The binder covered a patch of helices and loops, rich in arginine and tyrosine, on a DUF2268 domain-containing protein from Actinomycetes. All structures and binding outcomes described here were computed, not measured.

Target sequence: MQLPRDPSNVAYALVAAFPTRLAGDVKSVLAVMPEARLAPTMPFEVEVQGETVAIPSRIYYEEPSPDSERPPLAGTQQVIWHCLYSRHSDGRVRQRHLEQIVASGEPWVVPFVVQLAGEYVLEIIEAIGRGLPGLAVPGSAQRRLYGEFIARNPAFFARTERRVVSYWSCYYRWKYGAFGTYPGYVLLEAFRAAVVEQVGAQWPRHTRTLLADAGEGPV

The starting binder was a nanobody, numbered here sequentially along its chain: QVQLQESGGGLVQPGGSLRLSCSASGSNFSIIDSGWYRQALGKQRELVANIASNGFTDYIDSVKGRFTISRDNAKNMVYLQMNSLKPEDTAVYFCNADVILNPRTGESEEYWGQGTQVTVSS

This is the structural model for those sequences.
Amino acid sequence: MQLPRDPSNVAYALVAAFPTRLAGDVKSVLAVMPEARLAPTMPFEVEVQGETVAIPSRIYYEEPSPDSERPPLAGTQQVIWHCLYSRHSDGRVRQRHLEQIVASGEPWVVPFVVQLAGEYVLEIIEAIGRGLPGLAVPGSAQRRLYGEFIARNPAFFARTERRVVSYWSCYYRWKYGAFGTYPGYVLLEAFRAAVVEQVGAQWPRHTRTLLADAGEGPV
Amino acid sequence: QVQLQESGGGLVQPGGSLRLSCSASGSNFSIIDSGWYRQALGKQRELVANIASNGFTDYIDSVKGRFTISRDNAKNMVYLQMNSLKPEDTAVYFCNADVILNPRTGESEEYWGQGTQVTVSS
Repeated sequence: MQLPRDPSNVAYALVAAFPTRLAGDVKSVLAVMPEARLAPTMPFEVEVQGETVAIPSRIYYEEPSPDSERPPLAGTQQVIWHCLYSRHSDGRVRQRHLEQIVASGEPWVVPFVVQLAGEYVLEIIEAIGRGLPGLAVPGSAQRRLYGEFIARNPAFFARTERRVVSYWSCYYRWKYGAFGTYPGYVLLEAFRAAVVEQVGAQWPRHTRTLLADAGEGPV
Repeated sequence: QVQLQESGGGLVQPGGSLRLSCSASGSNFSIIDSGWYRQALGKQRELVANIASNGFTDYIDSVKGRFTISRDNAKNMVYLQMNSLKPEDTAVYFCNADVILNPRTGESEEYWGQGTQVTVSS
């Protein structure tokens, strides 16, 4: 579904990217964002805190000049603002905003971070890895946070896995000849460990055929 | 910007075959990951088949052995060959692609076609 360009429909659509209790904060953020060039693109849907949220695949709001006056946003509103700009079409914009939210413990931030694990821009993947050291720690709050999200969103995670494989195969095989050495794979395995810990059972891989075909059998 | 256009849908009897085509048009883009999804009346959109840029494919269990996804990168085409069609395959079929628009900036987008109706009935 493509969102219409009507400004009231655009505001309404972006409120849906967050749990309903945040609607007021999202509206406050939207009030201080520059005018959008285009309507947000078709959202992806995930379950967050018992609600289905619809996060836009891309937004087309200009990023304010670094020299301009900053919007008067509160703490939660700042996080929402970074979440929205992490959906920007420019990968370097996405990276800068990710870096401001990656360590957040808020469940409604998690889908923005996991979506970015399937990115073309390698520096985004590396920033996620640096920002989530708790994923490597059994029983950590961060591991529980991400494992819980993935357990409720298996199709979303499977799609993220396919993107990681595709970007490695297309753009990074020259640098990472074995998929098992690609930072995206390392990150996916950390996410998998989190969901395995959460559910107490094996979790399917949607990367297995490429790992085997890359000549690095994990036997 | 990129446009995806599906074709090849229609009405077919059970056991019949259809070939869906997805044409991607625009300037200065690369298709990375692409696939076919379907949405039956009153149901959620579901993955049918996916094909990565390196040619690896993935299918949902209900279509394995009957459907074949393929791509022609030179023509920016993605195809779904559907054989041994069943009434439960009736749906609107959507083409999807993840696209790099600018490798220097990392500008990338997900595109969907408008859908093509496939109806399998006697």

Its CDR1 and CDR2 loops lay mainly against the target helix around S166, while CDR3 reached from target R159 and R163 to the loops bearing R58, G91 and Y120. Each candidate added binder mutations to the working design, the best so far, and was compared with it.

Candidate 1 combined I32D in CDR1 with D98L and P103G in CDR3, and was predicted to be very harmful. Binder I32 had packed against target S166, Y167, C170 and Y171, D98 had paired with target R163, and the P103 backbone had hydrogen-bonded to target Y120. No reliable pose emerged; burying a charge, removing a salt bridge or loosening the loop could each have contributed.

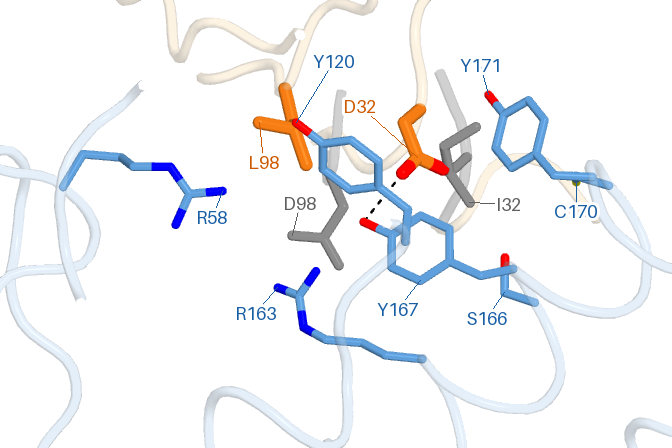
I32D and D98L near target R163, S166 and Y167, with old side chains gray, new ones orange and target residues blue. Each close-up shows one of several predicted models, with close polar atoms joined by dashes; the text counts only contacts that most of the models share.

With N50D and F56V, both in CDR2, the modelled interaction got weaker. Binder D50 added a salt bridge to target R162, but V56 only grazed target R208, where phenylalanine had packed against L210. Binder E110 also lost its pairing with target R163. The new salt bridge apparently could not cover these losses.

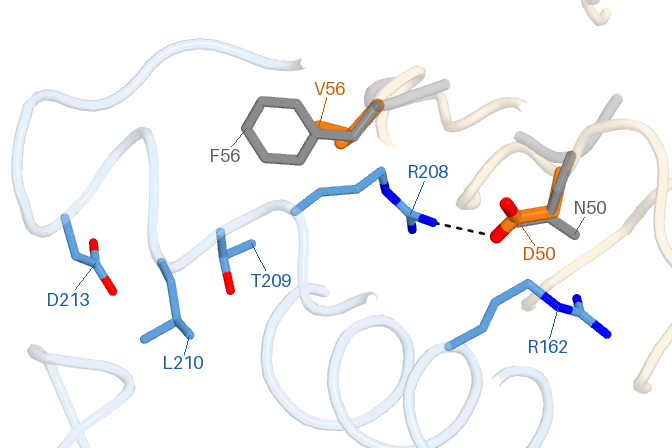
F56V and N50D beside target R162, R208 and L210.

Candidate 3, I32V with S108Q in CDR3, was expected to help. Valine kept the packing on target S166 and Y167 but gave up C170 and Y171. Glutamine traded serine's side-chain hydrogen bonds to target R58 and R94 for bonds to Y167 and the backbone of G118 and Y120. Its longer reach plausibly suited this polar site, and both mutations entered the working design.

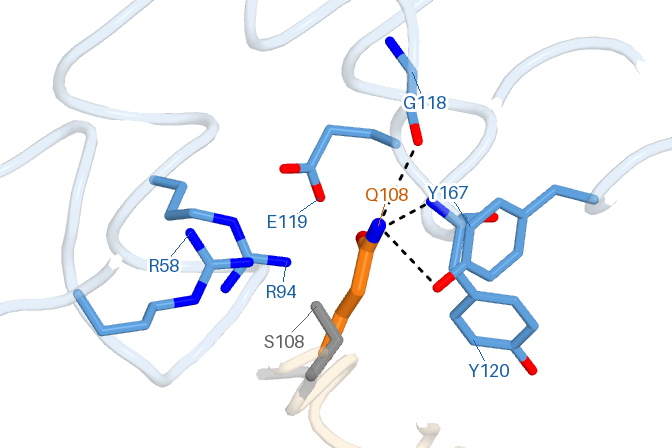
S108Q among target R58, G118, Y120 and Y167.

The CDR3 mutations I100M, G106F and E110Q were predicted to be very harmful together. Binder F106 gained packing on target R92, Y120 and V121, but M100 lost touch with target Y167. Neutral Q110 gave up the salt bridges to target R159 and R163, a likely cost beside so much positive charge.

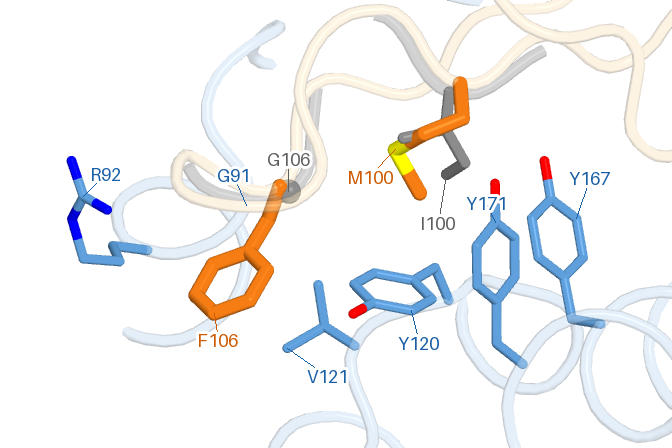
G106F and I100M near target R92, Y120 and Y167.

Candidate 5 carried F56K and D98A and was expected to hurt badly. It had no dependable pose. The mutations removed the ring resting on target L210 and the acid paired with target R163, and either loss might have mattered.

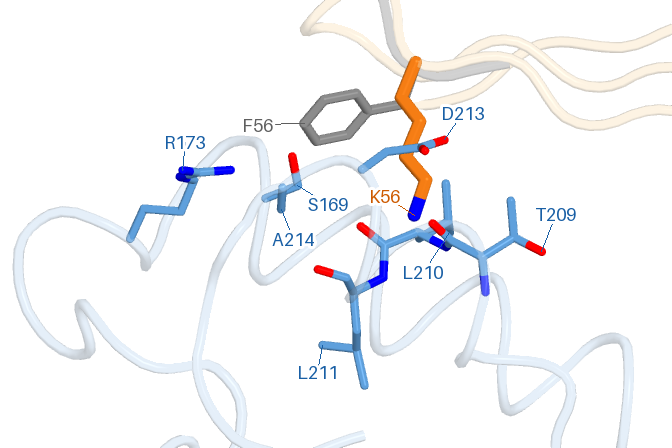
F56K laid onto the earlier pose, near target R173 and L210.

D98R with E110N was likewise predicted to be very harmful, again leaving the pose unresolved. Both binder acids had paired with target R163, and E110 with R159 too. Removing them while adding an arginine probably turned attraction into repulsion.

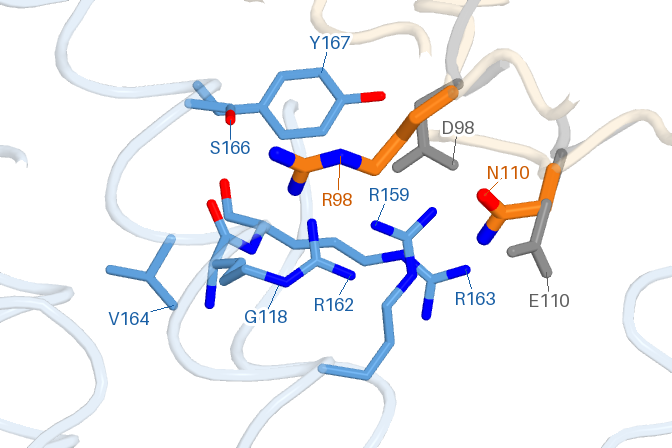
D98R and E110N laid onto the earlier pose, facing target R159 and R163.

In candidate 7, D58E in CDR2 and I100L made the modelled interaction stronger. Binder E58 just reached target R159 and R162, where aspartate had made no stable contact, and L100 kept target Y120 and Y171 but not Y167. The pose shifted: binder S30 hydrogen-bonded to target Y171, and binder S53 and N54 to target S166, while D98 lost its bridge to target R163. The gain may have come from this reseating. Both mutations were kept.

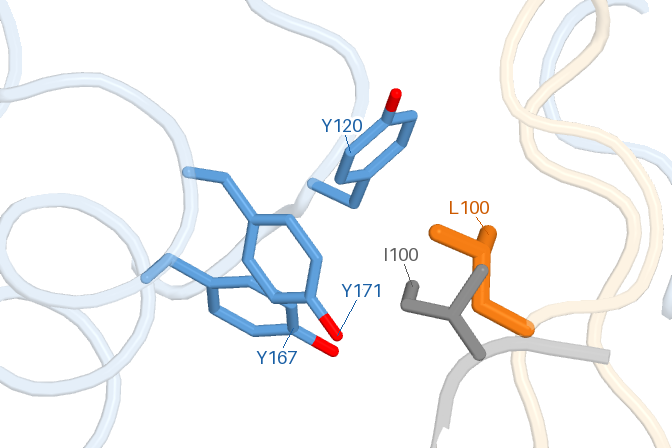
I100L beside target Y120, Y167 and Y171.

I31V in CDR1, paired with D98Q, was expected to hurt. Either residue at position 31 merely brushed target Y171. Binder D98 had by now paired with target R58, whereas glutamine found no lasting partner, so the lost charge seemed the likelier cause.

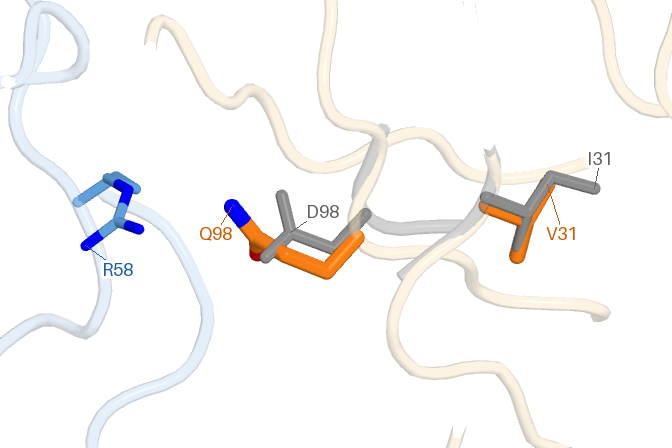
D98Q and I31V, with target R58.

Candidate 9 joined N54D in CDR2 to D98S, and the modelled interaction got much weaker. The binder adopted a different pose, with position 54 leaving target S166 to pair with R159. Serine 98 lost the bridge to target R58, which may have helped hold the earlier arrangement.

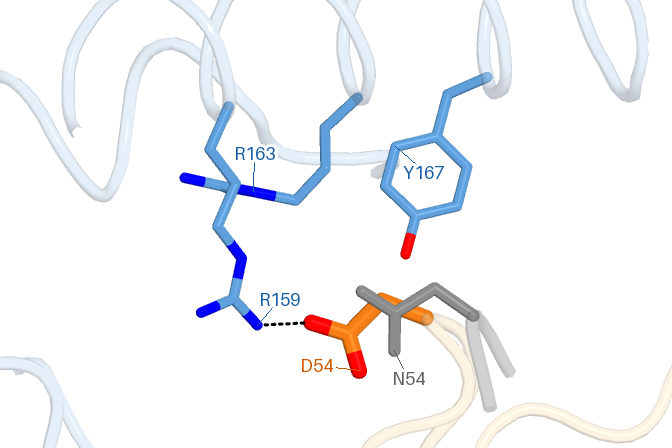
N54D with the old binder laid onto the new pose, near target R159, R163 and Y167.

L100R and E107A, both in CDR3, were predicted to be very harmful, and no trustworthy pose was found. Arginine replaced a leucine nestled against target Y120 and Y171. Alanine removed a glutamate that had paired with target R37 and hydrogen-bonded to target S89 and the D90 backbone.

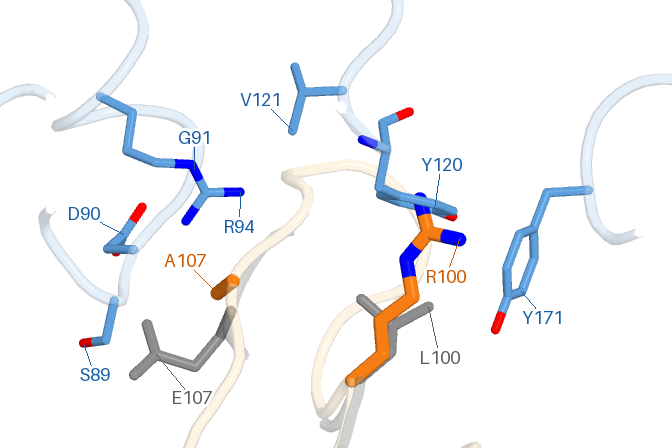
E107A and L100R laid onto the earlier pose, near target S89, D90, Y120 and Y171.

Candidate 11, T105L with E107Q in CDR3, was expected to hurt considerably. Binder L105 kept the backbone bond to target G91 but lost the one to R92. Q107 barely met target S89, D90 and G91 and lacked the bridge to target R37, suggesting that an amide was a poor substitute for the acid.

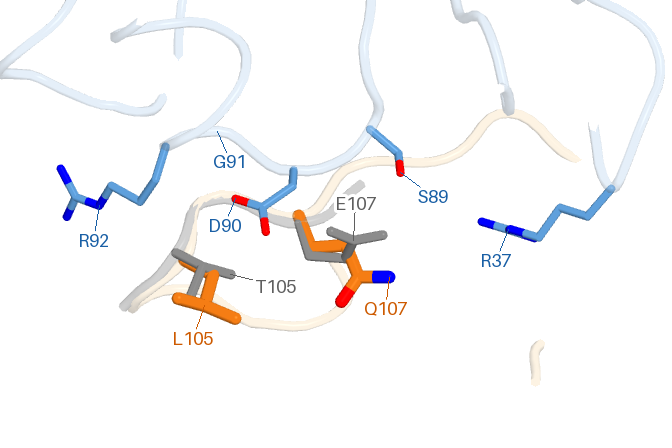
E107Q and T105L near target R37, S89, D90 and G91.

D33L in CDR1, N54D and T105R together were predicted to be helpful. In a shifted pose, L33 packed against target R162, where aspartate had lacked a steady partner. Binder D54 left target S166 to bond with S169 and pair with R173, and R105 kept the backbone bond to target G91 while adding a salt bridge to D90. Complementary charges at both sites plausibly contributed, and all three mutations were carried forward. N54D had also appeared in candidate 9, a reminder that a grouped result cannot judge a single mutation.

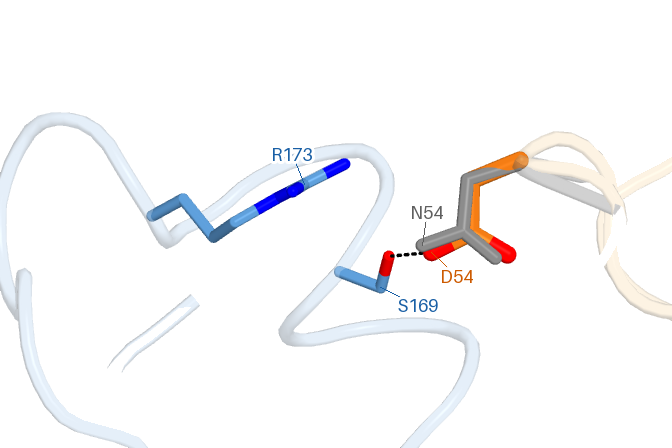
N54D with the old binder laid onto the new pose, beside target S169 and R173.

The modelled interaction got weaker with candidate 13, L100V and G106R. Valine still packed on target Y120 and Y171, and arginine added packing on target R92 and V121 and a bridge to E123. However, binder D98 lost target Y167 and binder P103 lost target Y120, hinting that CDR3 had been disturbed.

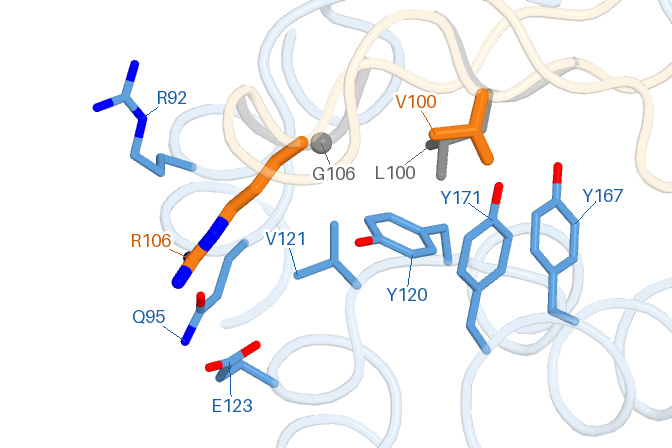
G106R and L100V near target R92, Y120, E123 and Y171.

L100R with E110D was expected to hurt severely. The pose was uncertain, as it had been with the earlier L100R. Arginine may have fitted poorly against target Y120 and Y171, or the shorter acid may have fallen short of glutamate's partner, target R159.

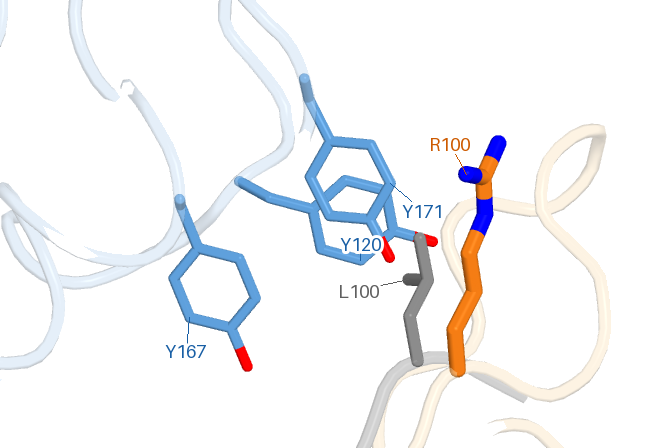
L100R beside target Y120, Y167 and Y171.

Candidate 15 changed CDR3 by N96S and G106N, and was predicted to be very harmful. Serine lost asparagine's hydrogen bond to target R159. N106 kept the backbone bond to target R94 and added contacts with G91 and V121, so any cost there was not evident from the contacts; glycine's flexibility may have mattered.

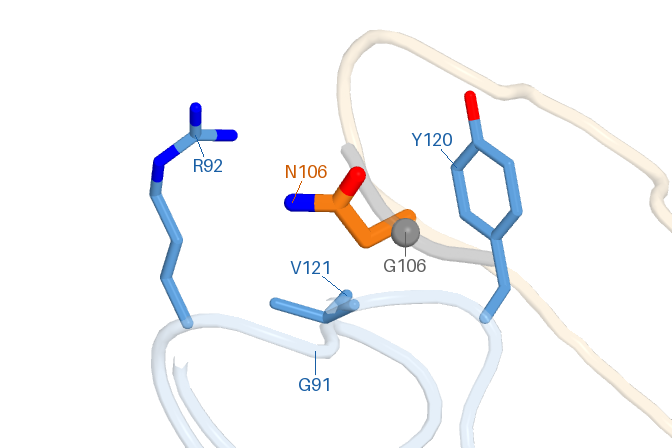
G106N near target G91, R92 and V121.

With E58L and D98E, the modelled interaction became far weaker. Leucine packed on target R162 and H206 but lost the salt bridge that E58 had by then formed with R162. Binder E98 retained aspartate's renewed bridge to target R163 and its hydrogen bond to Y167, though not the packing on that ring. These changes only partly explained so large a drop.

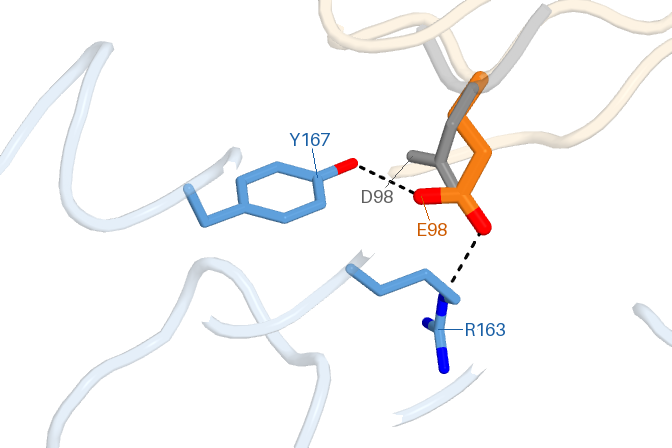
D98E beside target R163 and Y167.

D54W with P103K was predicted to be harmless, with no clear gain, and was not adopted. Tryptophan exchanged the bridge to target R173 for packing on S166 and S169, while lysine kept proline's contact with target Y120 and added Y171. Gains and losses may have cancelled.

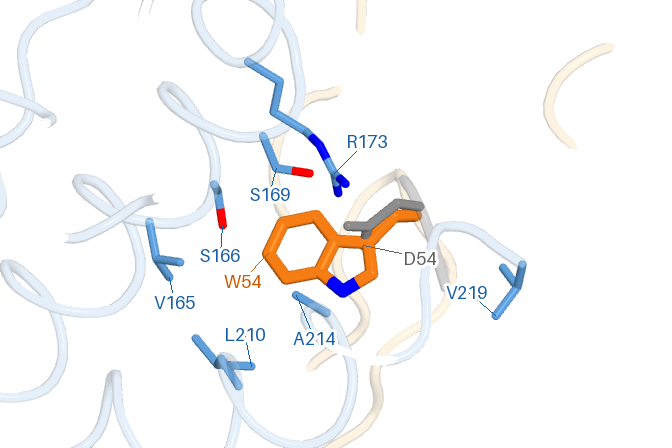
D54W near target S166, S169 and R173.

The best design was candidate 12, carrying I32V, D33L, N54D, D58E, I100L, T105R and S108Q. It had a confidently modelled interface and was predicted to bind much more strongly than the start.

Final sequence: QVQLQESGGGLVQPGGSLRLSCSASGSNFSIVLSGWYRQALGKQRELVANIASDGFTEYIDSVKGRFTISRDNAKNMVYLQMNSLKPEDTAVYFCNADVLLNPRRGEQEEYWGQGTQVTVSS

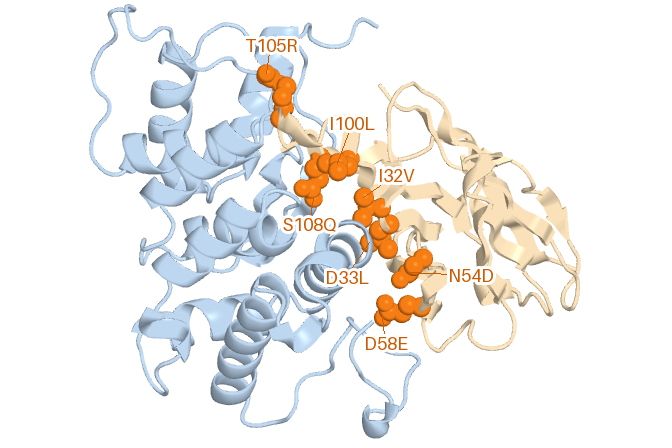
The final complex, with the target pale blue, the binder pale orange and the mutated side chains as orange spheres.

Although no mutation was tested alone, the predictions favored acids facing the target's helical arginines: binder E58 at R162, D98 at R163 and E110 at R159, the last supported by binder N96. They also favored nonpolar packing, with binder V32 on target S166, Y167 and C170, L33 on R162, F56 on L210, and L100 on Y120 and Y171. Along the target's loops, they favored binder Q108 bonding to the backbone of G118 and Y120, and binder R105 pairing with D90. Positions 54 and 103 appeared more tolerant.

The predictions argued against replacing binder D98, even with glutamate, neutralizing E107 or E110, shrinking F56, or placing charge at 32 or 100. Every candidate that replaced binder G106 also fared worse, despite the extra contacts made there.